# Side-chain substitutions at a nanobody interface with PMI1

The starting design was a 120-residue nanobody (VHH) set against a strand and nearby loops of PLASTID MOVEMENT IMPAIRED 1 (PMI1) from Arabidopsis thaliana. All structures, and all gains, losses and unchanged outcomes, were estimated by computation rather than measured.

Target sequence: LVRIGMQKLSCLLSVEVVAAQNLPASMNGLRLGVCVRKKETKDGAVQTMPCRVSQGSADFEETLFIKCHVYYSPANGKGSPAKFEARPFLFYLFAVDAKELEFGRHVVDLSELIQESVEKMNYEGARVRQWDMNWGLSGKAKGGELALKLGFQI

Starting nanobody: EVQLVESGGGLVQPGGSLRLSCAASGFTFSSRYSIGWVRRAPGKGEELVARISGSGDSTSYANSVAGRFTISADISKNTAYLQMNSLRVEDTAVYYCARDSPELSSFDYWGQGTLVTVSS

Predicted complex (target, then binder):
């Protein structure tokens, strides 16, 4: 379907994958990765290189960049703000050699990050360019956390 | 036969720039394969530097080089590039071009390497 009356915003999503930490001792020695993909498609998944868990931590220290588009309706002169179509991304930790293990899934909608950035600029005159995430893990990784830093460029 | 041939290494002063090339043959860049640059400094293990998807839509970088290095690809030449700016002495290493095999979570084909030396 055509997005009538909407404009296309080309974005570069940045995902700095810092670490999975506070992992149970049973996970030491596993090779972990972090996958990021558009929630609505099977294509375009991006993942970190594998990182082996040592002493409860997998220190990825890798930044991923993903080209994407967000459609929006421009602000009008009568006080209606720009409206951005949802662009959800799915994030998850996985074990390279034990794919049956699940550690939880997390969704971040890029349109909401853009909206927050726009509102912060308009309301406070401040630019919000980075969101620090510290997500609790589940399954065998319960008690652990995944540390990420998200951003976008236009 | 899959082959990867690196070029562009050399001696450069700190703060300088180099551009490495990786000419690929025996396969074409596609969304199935990614090309990466991996470096090995004297006495150290292998360190991922950067990767680019075959489509060019996704890249990744080690945090140690993010903002200074840029990976790119020219599909028409089946060649990947690593633009290295603001070089530091700790960037001294042999740089290898390698093809990423997502199913094995490892690089399956490697070039011969090209030496980059950053020194006064």
């Amino acid at each position: 379907l055509v997005r009538i009356g909407m404009q296309k915003l080309s974005c570069l999503l940045s995902v700095e994958v810092v670490a999975a930490q506070n992992l149970p001792a049973s996970m030491n020695g596993l090779r972990l990765g972090v996958c990021v993909r558009k929630k609505e498609t099977k294509d375009g998944a991006v993942q970190t290189m594998p990182c082996r868990v040592s002493q409860g931590s997998a220190d990825f220290e890798e930044t991923l960049f993903i080209k994407c588009h967000v459609y929006y309706s421009p602000a009008n002169g009568k006080g209606s703000p720009a409206k951005f179509e949802a662009r959800p991304f799915l994030f998850y930790l996985f074990a390279v050699d034990a794919k049956e293990l699940e550690f939880g899934r997390h969704v971040v909608d890029l349109s909401e990050l853009i909206q927050e950035s726009v509102e912060k600029m308009n309301y406070e005159g401040a630019r919000v360019r980075q969101w620090d995430m510290n997500w609790g893990l589940s399954g065998k990784a319960k008690g652990g956390e995944l540390a990420l830093k998200l951003g976008f460029q236009i | 036969e899959v082959q990867l041939v690196e070029s562009g290494g050399g001696l450069v002063q700190p703060g300088g720039s180099l551009r490495l090339s990786c000419a690929a043959s025996g396969f074409t860049f596609s969304s199935r394969y990614s090309i990466g640059w991996v470096r090995r400094a004297p006495g150290k293990g292998e360190e991922l530097v950067a990767r680019i998807s075959g489509s060019g839509d996704s890249t990744s970088y080690a945090n140690s080089v993010a903002g200074r290095f840029t990976i790119s690809a020219d599909i028409s030449k089946n060649t990947a590039y690593l633009q290295m700016n603001s070089l530091r002495v700790e960037d001294t290493a042999v740089y290898y071009c390698a093809r990423d095999s997502p199913e094995l979570s490892s690089f399956d084909y490697w070039g011969q390497g090209t030496l980059v030396t950053v020194s006064s």

With each chain numbered sequentially, binder Asp57, Thr59, Tyr61 and Asn63 formed backbone hydrogen bonds with target Lys67, Phe65, Thr63 and Glu61, respectively. In CDR2, Arg51 made a salt bridge with target Glu62 and a hydrogen bond to the backbone of target Gln47. Binder Leu48, Arg51 and Phe107 gathered around target Met49, while Ser105 in CDR3 rested on target Pro50 and Val96.

## CDR2 and CDR3 around target Val46 and Pro50

Step 1, Ser34Trp/Ser58Tyr/Glu103Thr/Ser105Tyr, was expected to enhance affinity. In CDR1, Trp34 reached target Val46, where serine had made no lasting contact. Binder Tyr58 kept its predecessor's contact with target Val46 and added Ile66. Binder Tyr105 extended beyond target Pro50 and Val96 to Gln47, Phe94 and Lys99, while position 103 remained without a partner. The aromatic rings probably covered nonpolar surface that the serines were too small to bury, although their contributions could not be separated. This design became the reference, the best so far and the basis for further substitutions.

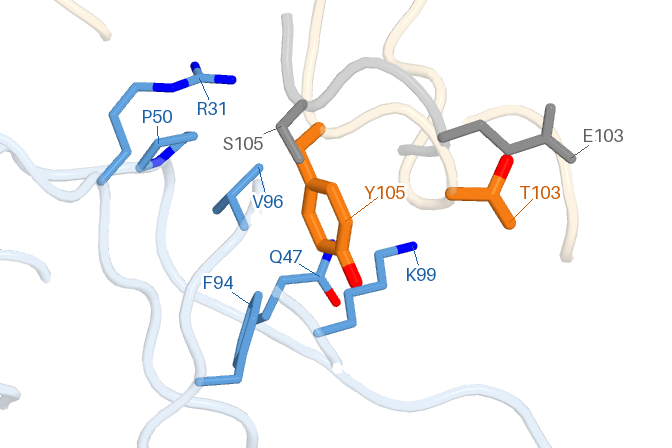
Ser105Tyr and Glu103Thr with target Gln47, Pro50, Phe94, Val96 and Lys99, showing old side chains in gray, new ones in orange and target residues in blue. These views use one predicted model apiece and draw its polar contacts as dashes; the description keeps to bonds found in a majority of the models.

In step 2, Asp57Leu/Tyr58Trp/Tyr105Gln was expected to reduce affinity sharply and was discarded. In the reference, binder Asp57 lay against target Lys67, and the two tyrosines covered the target patches around Val46 and Pro50. The variant could not be placed reliably, so its contacts were unknown. Losing the ring at 105 or crowding position 58 may have contributed, as may the loss of a negative charge beside the lysine.

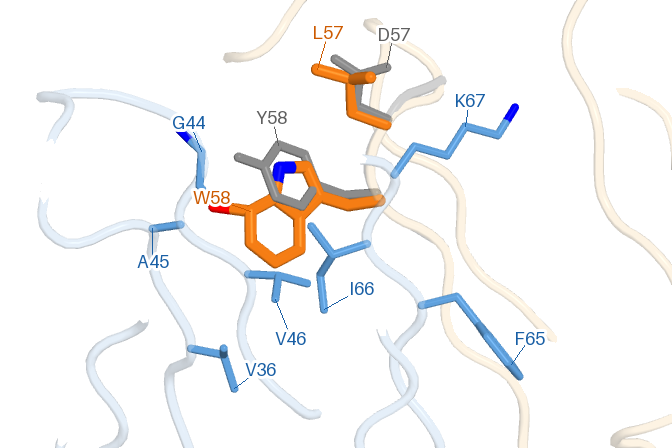
Tyr58Trp and Asp57Leu with target Gly44, Ala45, Val46, Ile66 and Lys67.

Step 3 introduced Thr103Glu/Ser106Ala and left predicted affinity essentially unchanged. Neither CDR3 position engaged the target consistently, before or after, which probably explained the tolerance. Hydrogen bonds appeared from binder Tyr58 and Asn63 to the target backbone at Asp43 and Glu62, without evident benefit. The reference was retained.

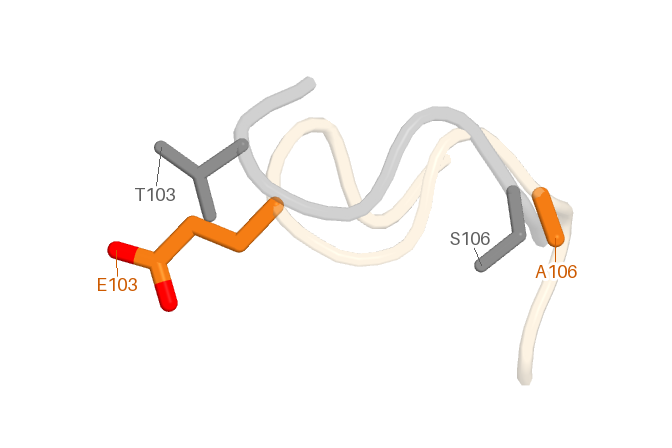
Thr103Glu and Ser106Ala, with no target residue near enough to be drawn.

## The CDR2 face and neighbouring CDR1

For Arg51Tyr/Gly56Phe/Tyr58Thr/Pro102Ser, in step 4, the expectation was a large reduction in affinity, and the variant was set aside. No dependable binding arrangement emerged. Tyrosine could not reproduce the salt bridge from binder Arg51 to target Glu62, and threonine offered less surface than Tyr58 to target Val46 and Ile66. Binder Gly56 and Pro102 had only grazed target Lys67 and Gln47, but replacing glycine or proline can also alter loop shape.

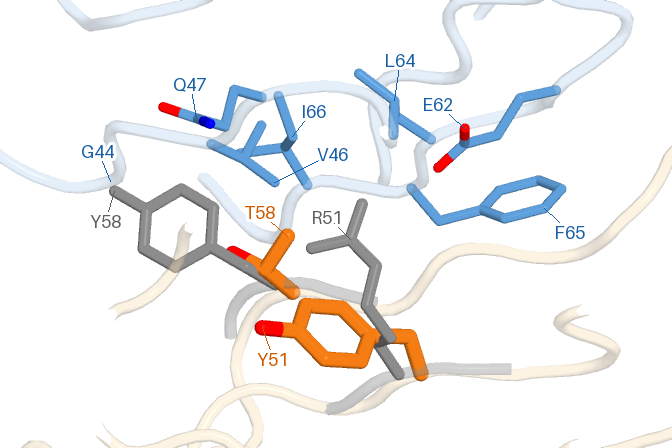
Tyr58Thr and Arg51Tyr with target Val46, Gln47, Glu62, Leu64 and Ile66.

Step 5, Ser31Arg/Arg32Ser/Thr103Glu, was expected to have little effect on affinity. Binder Arg31 gained a salt bridge to target Asp43, where serine had lacked a partner, and positions 32 and 103 stayed unengaged. An ion pair at the rim of an interface may barely repay the cost of shedding water and ordering a long side chain. The step 1 design remained the reference.

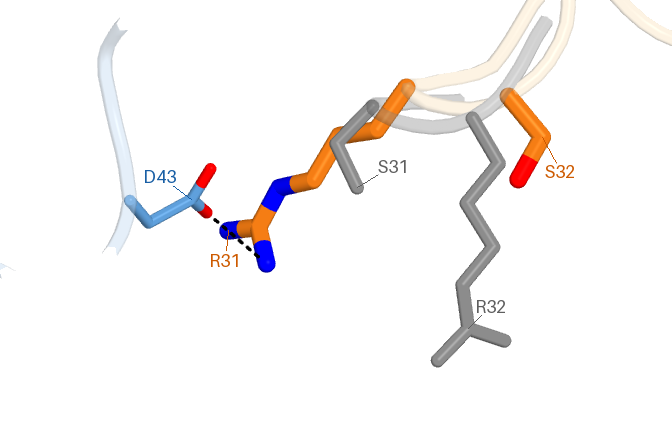
Ser31Arg and Arg32Ser with target Asp43.

## The surface around target Met49 and Pro50

Step 6 combined Asp100Tyr/Thr103Ser/Leu104Glu/Tyr105Trp, which together were expected to enhance affinity. Unlike the aspartate it replaced, binder Tyr100 settled against target Met49, whose flexible, sulfur-containing side chain suits aromatic neighbours. Binder Trp105 covered the same target residues as tyrosine had, and positions 103 and 104 made no persistent contact in either form. Fuller burial of the methionine was a plausible explanation, though Asp100Tyr was never tested alone. All four substitutions entered the reference.

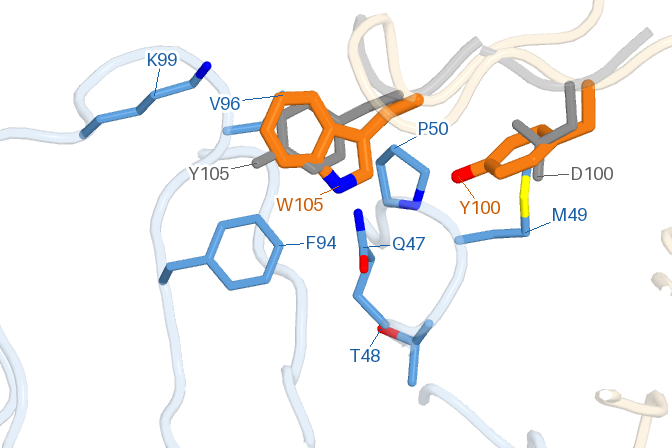
Tyr105Trp and Asp100Tyr with target Gln47, Met49, Pro50, Phe94, Val96 and Lys99.

With Phe29Ile/Ala66Lys/Trp105Tyr in step 7, expected affinity held steady. Framework Ala66 had scarcely reached target Thr63, whereas Lys66 hydrogen-bonded to it, lay against target Phe65 and formed a salt bridge with target Glu16. Binder Tyr105 kept the tryptophan's partners and added a hydrogen bond to target Lys99. Binder position 29 stayed outside the interface, and Tyr58 lost contact with target Ala45. The extra polar interactions brought no net advantage, and the variant was not adopted.

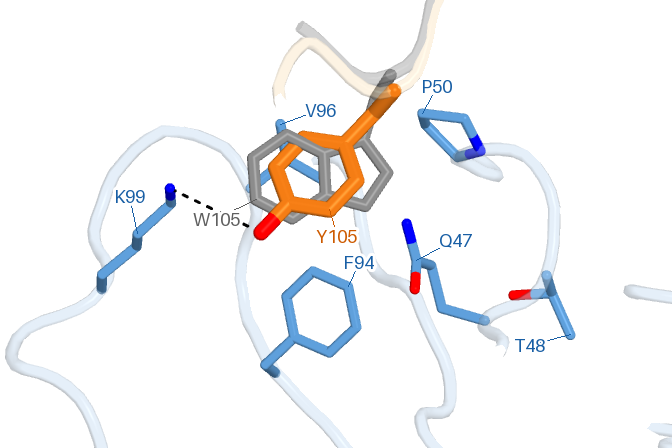
Trp105Tyr with target Gln47, Pro50, Phe94, Val96 and Lys99.

In step 8, Arg51Ala/Asp57Gln/Tyr58Phe was expected to reduce affinity greatly. Alanine removed the side chain that had linked target Gln47, Met49 and Glu62. Glutamine neutralized the binder charge beside target Lys67, and phenylalanine took the hydroxyl from a ring that had spanned target Gly44 to Val46 and Ile66. The arginine's loss was chemically the most drastic, but the variant's placement was too uncertain to establish a cause. The step 6 reference stood.

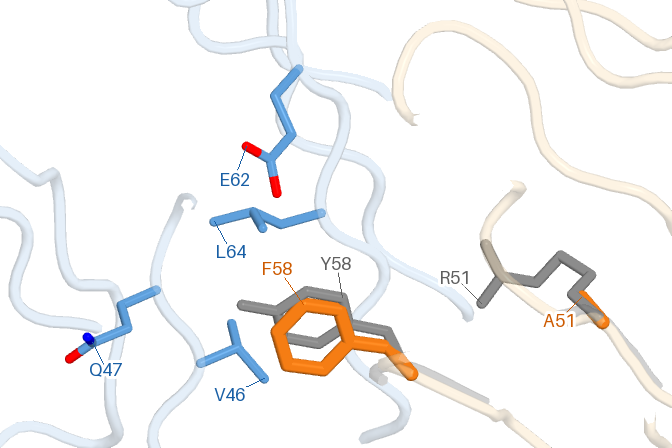
Tyr58Phe and Arg51Ala with target Val46, Gln47, Glu62 and Leu64, the old binder superimposed on the new pose.

Step 9, Phe29Ile/Gly54Pro/Trp105Tyr, was expected to enhance affinity slightly and supplied the new reference. Binder Tyr105 again added a hydrogen bond to target Lys99, while positions 29 and 54 had no stable target contact before or after. The variant differed from that of step 7 only in carrying Pro54 and retaining Ala66. Proline might have stiffened CDR2, but the contacts did not explain the small gain.

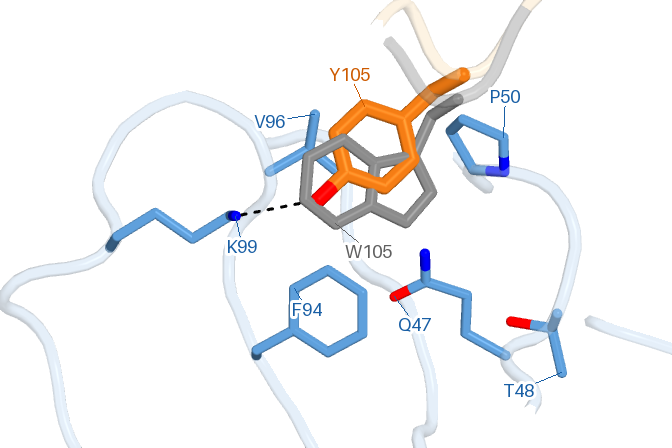
Trp105Tyr beside target Gln47, Thr48, Pro50, Phe94, Val96 and Lys99.

Arg51Thr/Tyr58Gln/Tyr105Trp followed in step 10, with a steep fall in predicted affinity, and was rejected. The model gave no trustworthy placement. Because Trp105 had been accommodated in step 6, suspicion fell on the CDR2 pair. Threonine lacked the arginine's reach and charge for target Glu62, and glutamine lacked the ring that had covered target Val46 and Ile66. In the reference, binder Tyr58 had also hydrogen-bonded to the backbone of target Gly44.

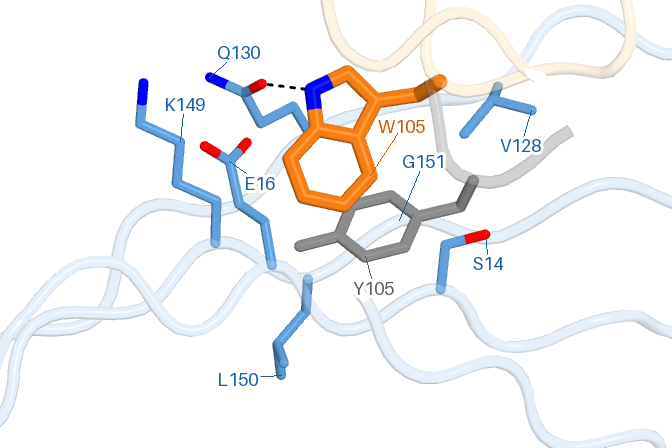
Tyr105Trp with target Ser14, Glu16, Val128, Gln130 and Lys149, the old binder superimposed on the new pose.

## Polar edges of the interface

Step 11 tested Asp57Glu alone, with no appreciable change in expected affinity. The longer binder side chain exchanged packing against target Lys67 for a salt bridge to target Lys38, while the backbone hydrogen bond to Lys67 persisted. Elsewhere, binder Tyr58 gained a hydrogen bond to the backbone of target Ala45, and binder Tyr105 lost its bond to target Lys99. Either acid appeared to suit this lysine-bearing edge, and the reference kept aspartate.

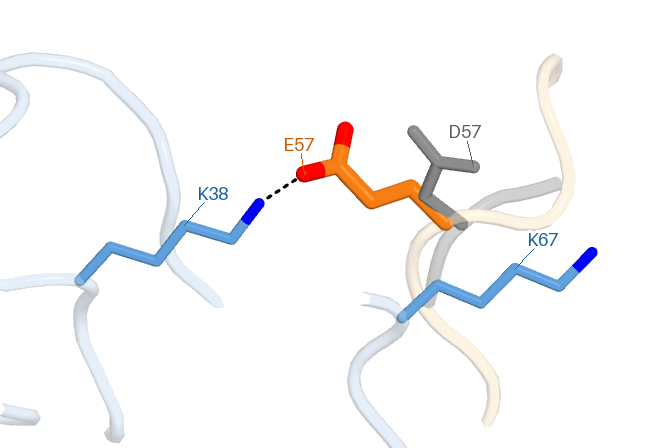
Asp57Glu with target Lys38 and Lys67.

In step 12, Pro54Gly/Pro102Gln was predicted to be neutral for affinity. Binder Pro102 had only brushed target Gln47, whereas glutamine hydrogen-bonded to it and to the backbone of target Ala45. Binder Tyr100 also bonded to target Gln47, but Tyr105 lost its contact with target Val96, and position 54 remained unengaged. Lost packing or greater loop flexibility may have offset the new bonds. Neither substitution was carried forward.

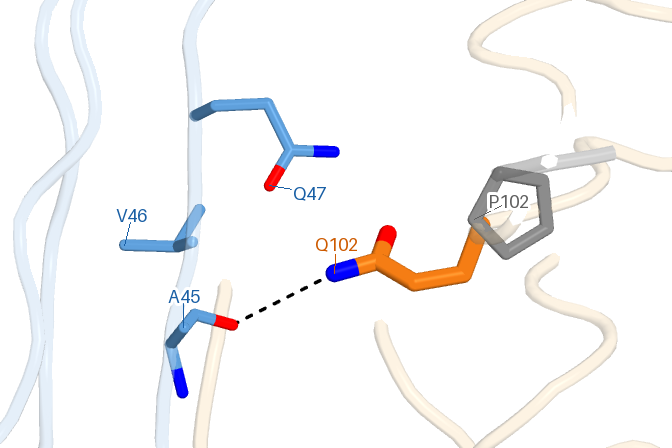
Pro102Gln with target Ala45, Val46 and Gln47.

Step 13, Arg32Asn/Pro54Gly/Ala66Ser, was expected to leave affinity about where it was. Binder positions 32 and 54 had no regular partners in either design. Ser66 skimmed target Thr63 and Phe65, little more than alanine's faint contact with Thr63. The tolerance of glycine suggested that any benefit from Pro54 was small. The reference was unchanged.

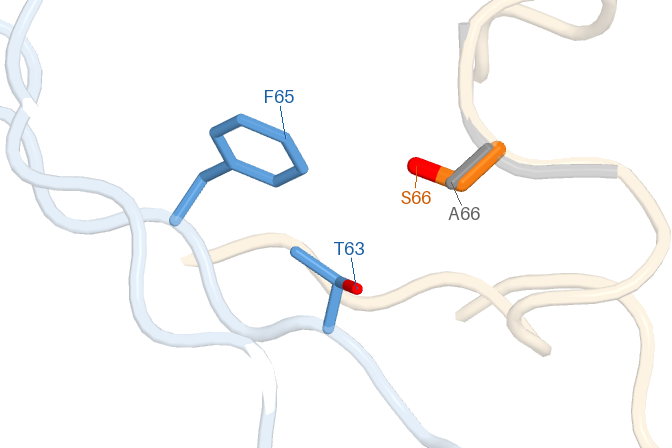
Ala66Ser with target Thr63 and Phe65.

For Ser31Arg/Arg32Asn/Pro54Gly, in step 14, predicted affinity roughly matched that of the reference, which was kept. None of these binder positions held a steady contact before or after. The salt bridge from Arg31 to target Asp43 seen in step 5 did not recur, suggesting a marginal interaction.

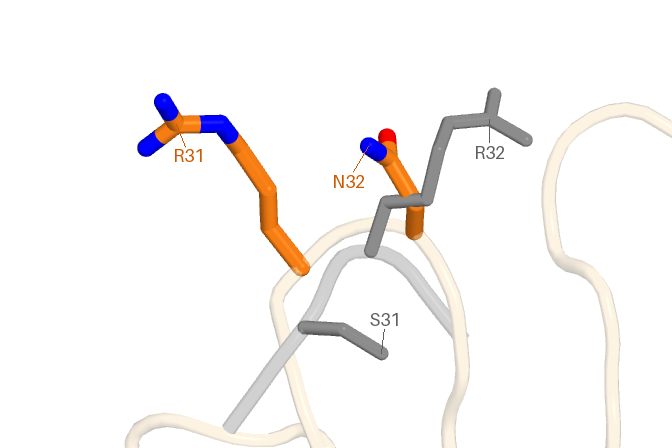
Ser31Arg and Arg32Asn, with the old binder superimposed on the new pose and no target residue near enough to be drawn.

## The interface as a whole

The best design was that of step 9, which was expected to enhance affinity greatly over the start and had a confidently modelled interface. It carried Phe29Ile/Ser34Trp/Gly54Pro/Ser58Tyr/Asp100Tyr/Glu103Ser/Leu104Glu/Ser105Tyr.

Final nanobody: EVQLVESGGGLVQPGGSLRLSCAASGFTISSRYWIGWVRRAPGKGEELVARISPSGDYTSYANSVAGRFTISADISKNTAYLQMNSLRVEDTAVYYCARYSPSEYSFDYWGQGTLVTVSS

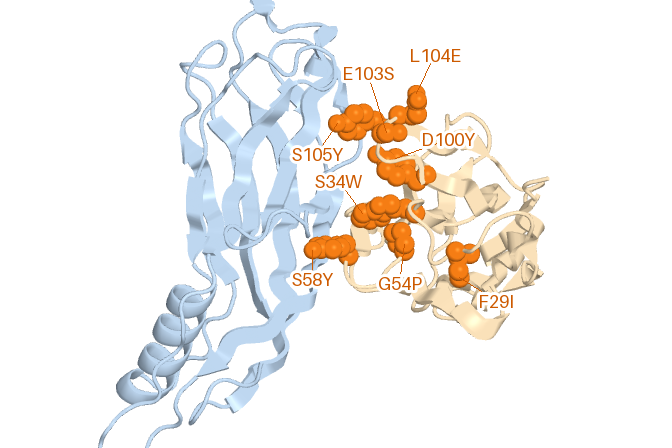
The final complex, with the target in pale blue, the binder in pale orange and side chains that differ from the start as orange spheres.

The predictions favored a binder that paired its backbone at positions 57, 59, 61 and 63 with the target strand from Glu61 to Lys67, with binder Arg51 and Ser60 engaging target Glu62. Around this polar core they favored aromatic side chains: Trp34 and Tyr58 on target Val46, Tyr100 and Phe107 on target Met49, and tyrosine or tryptophan at 105 over target Pro50, Phe94 and Val96. Either acidic residue served at binder position 57, while variants adding salt bridges or hydrogen bonds from positions 31, 66 or 102 offered no clear predicted gain.

The main change to avoid was disruption of the CDR2 face. Every variant with a large predicted loss had replaced binder Tyr58, and most had also replaced Arg51. Neither was changed in isolation, so the predictions favored preserving both.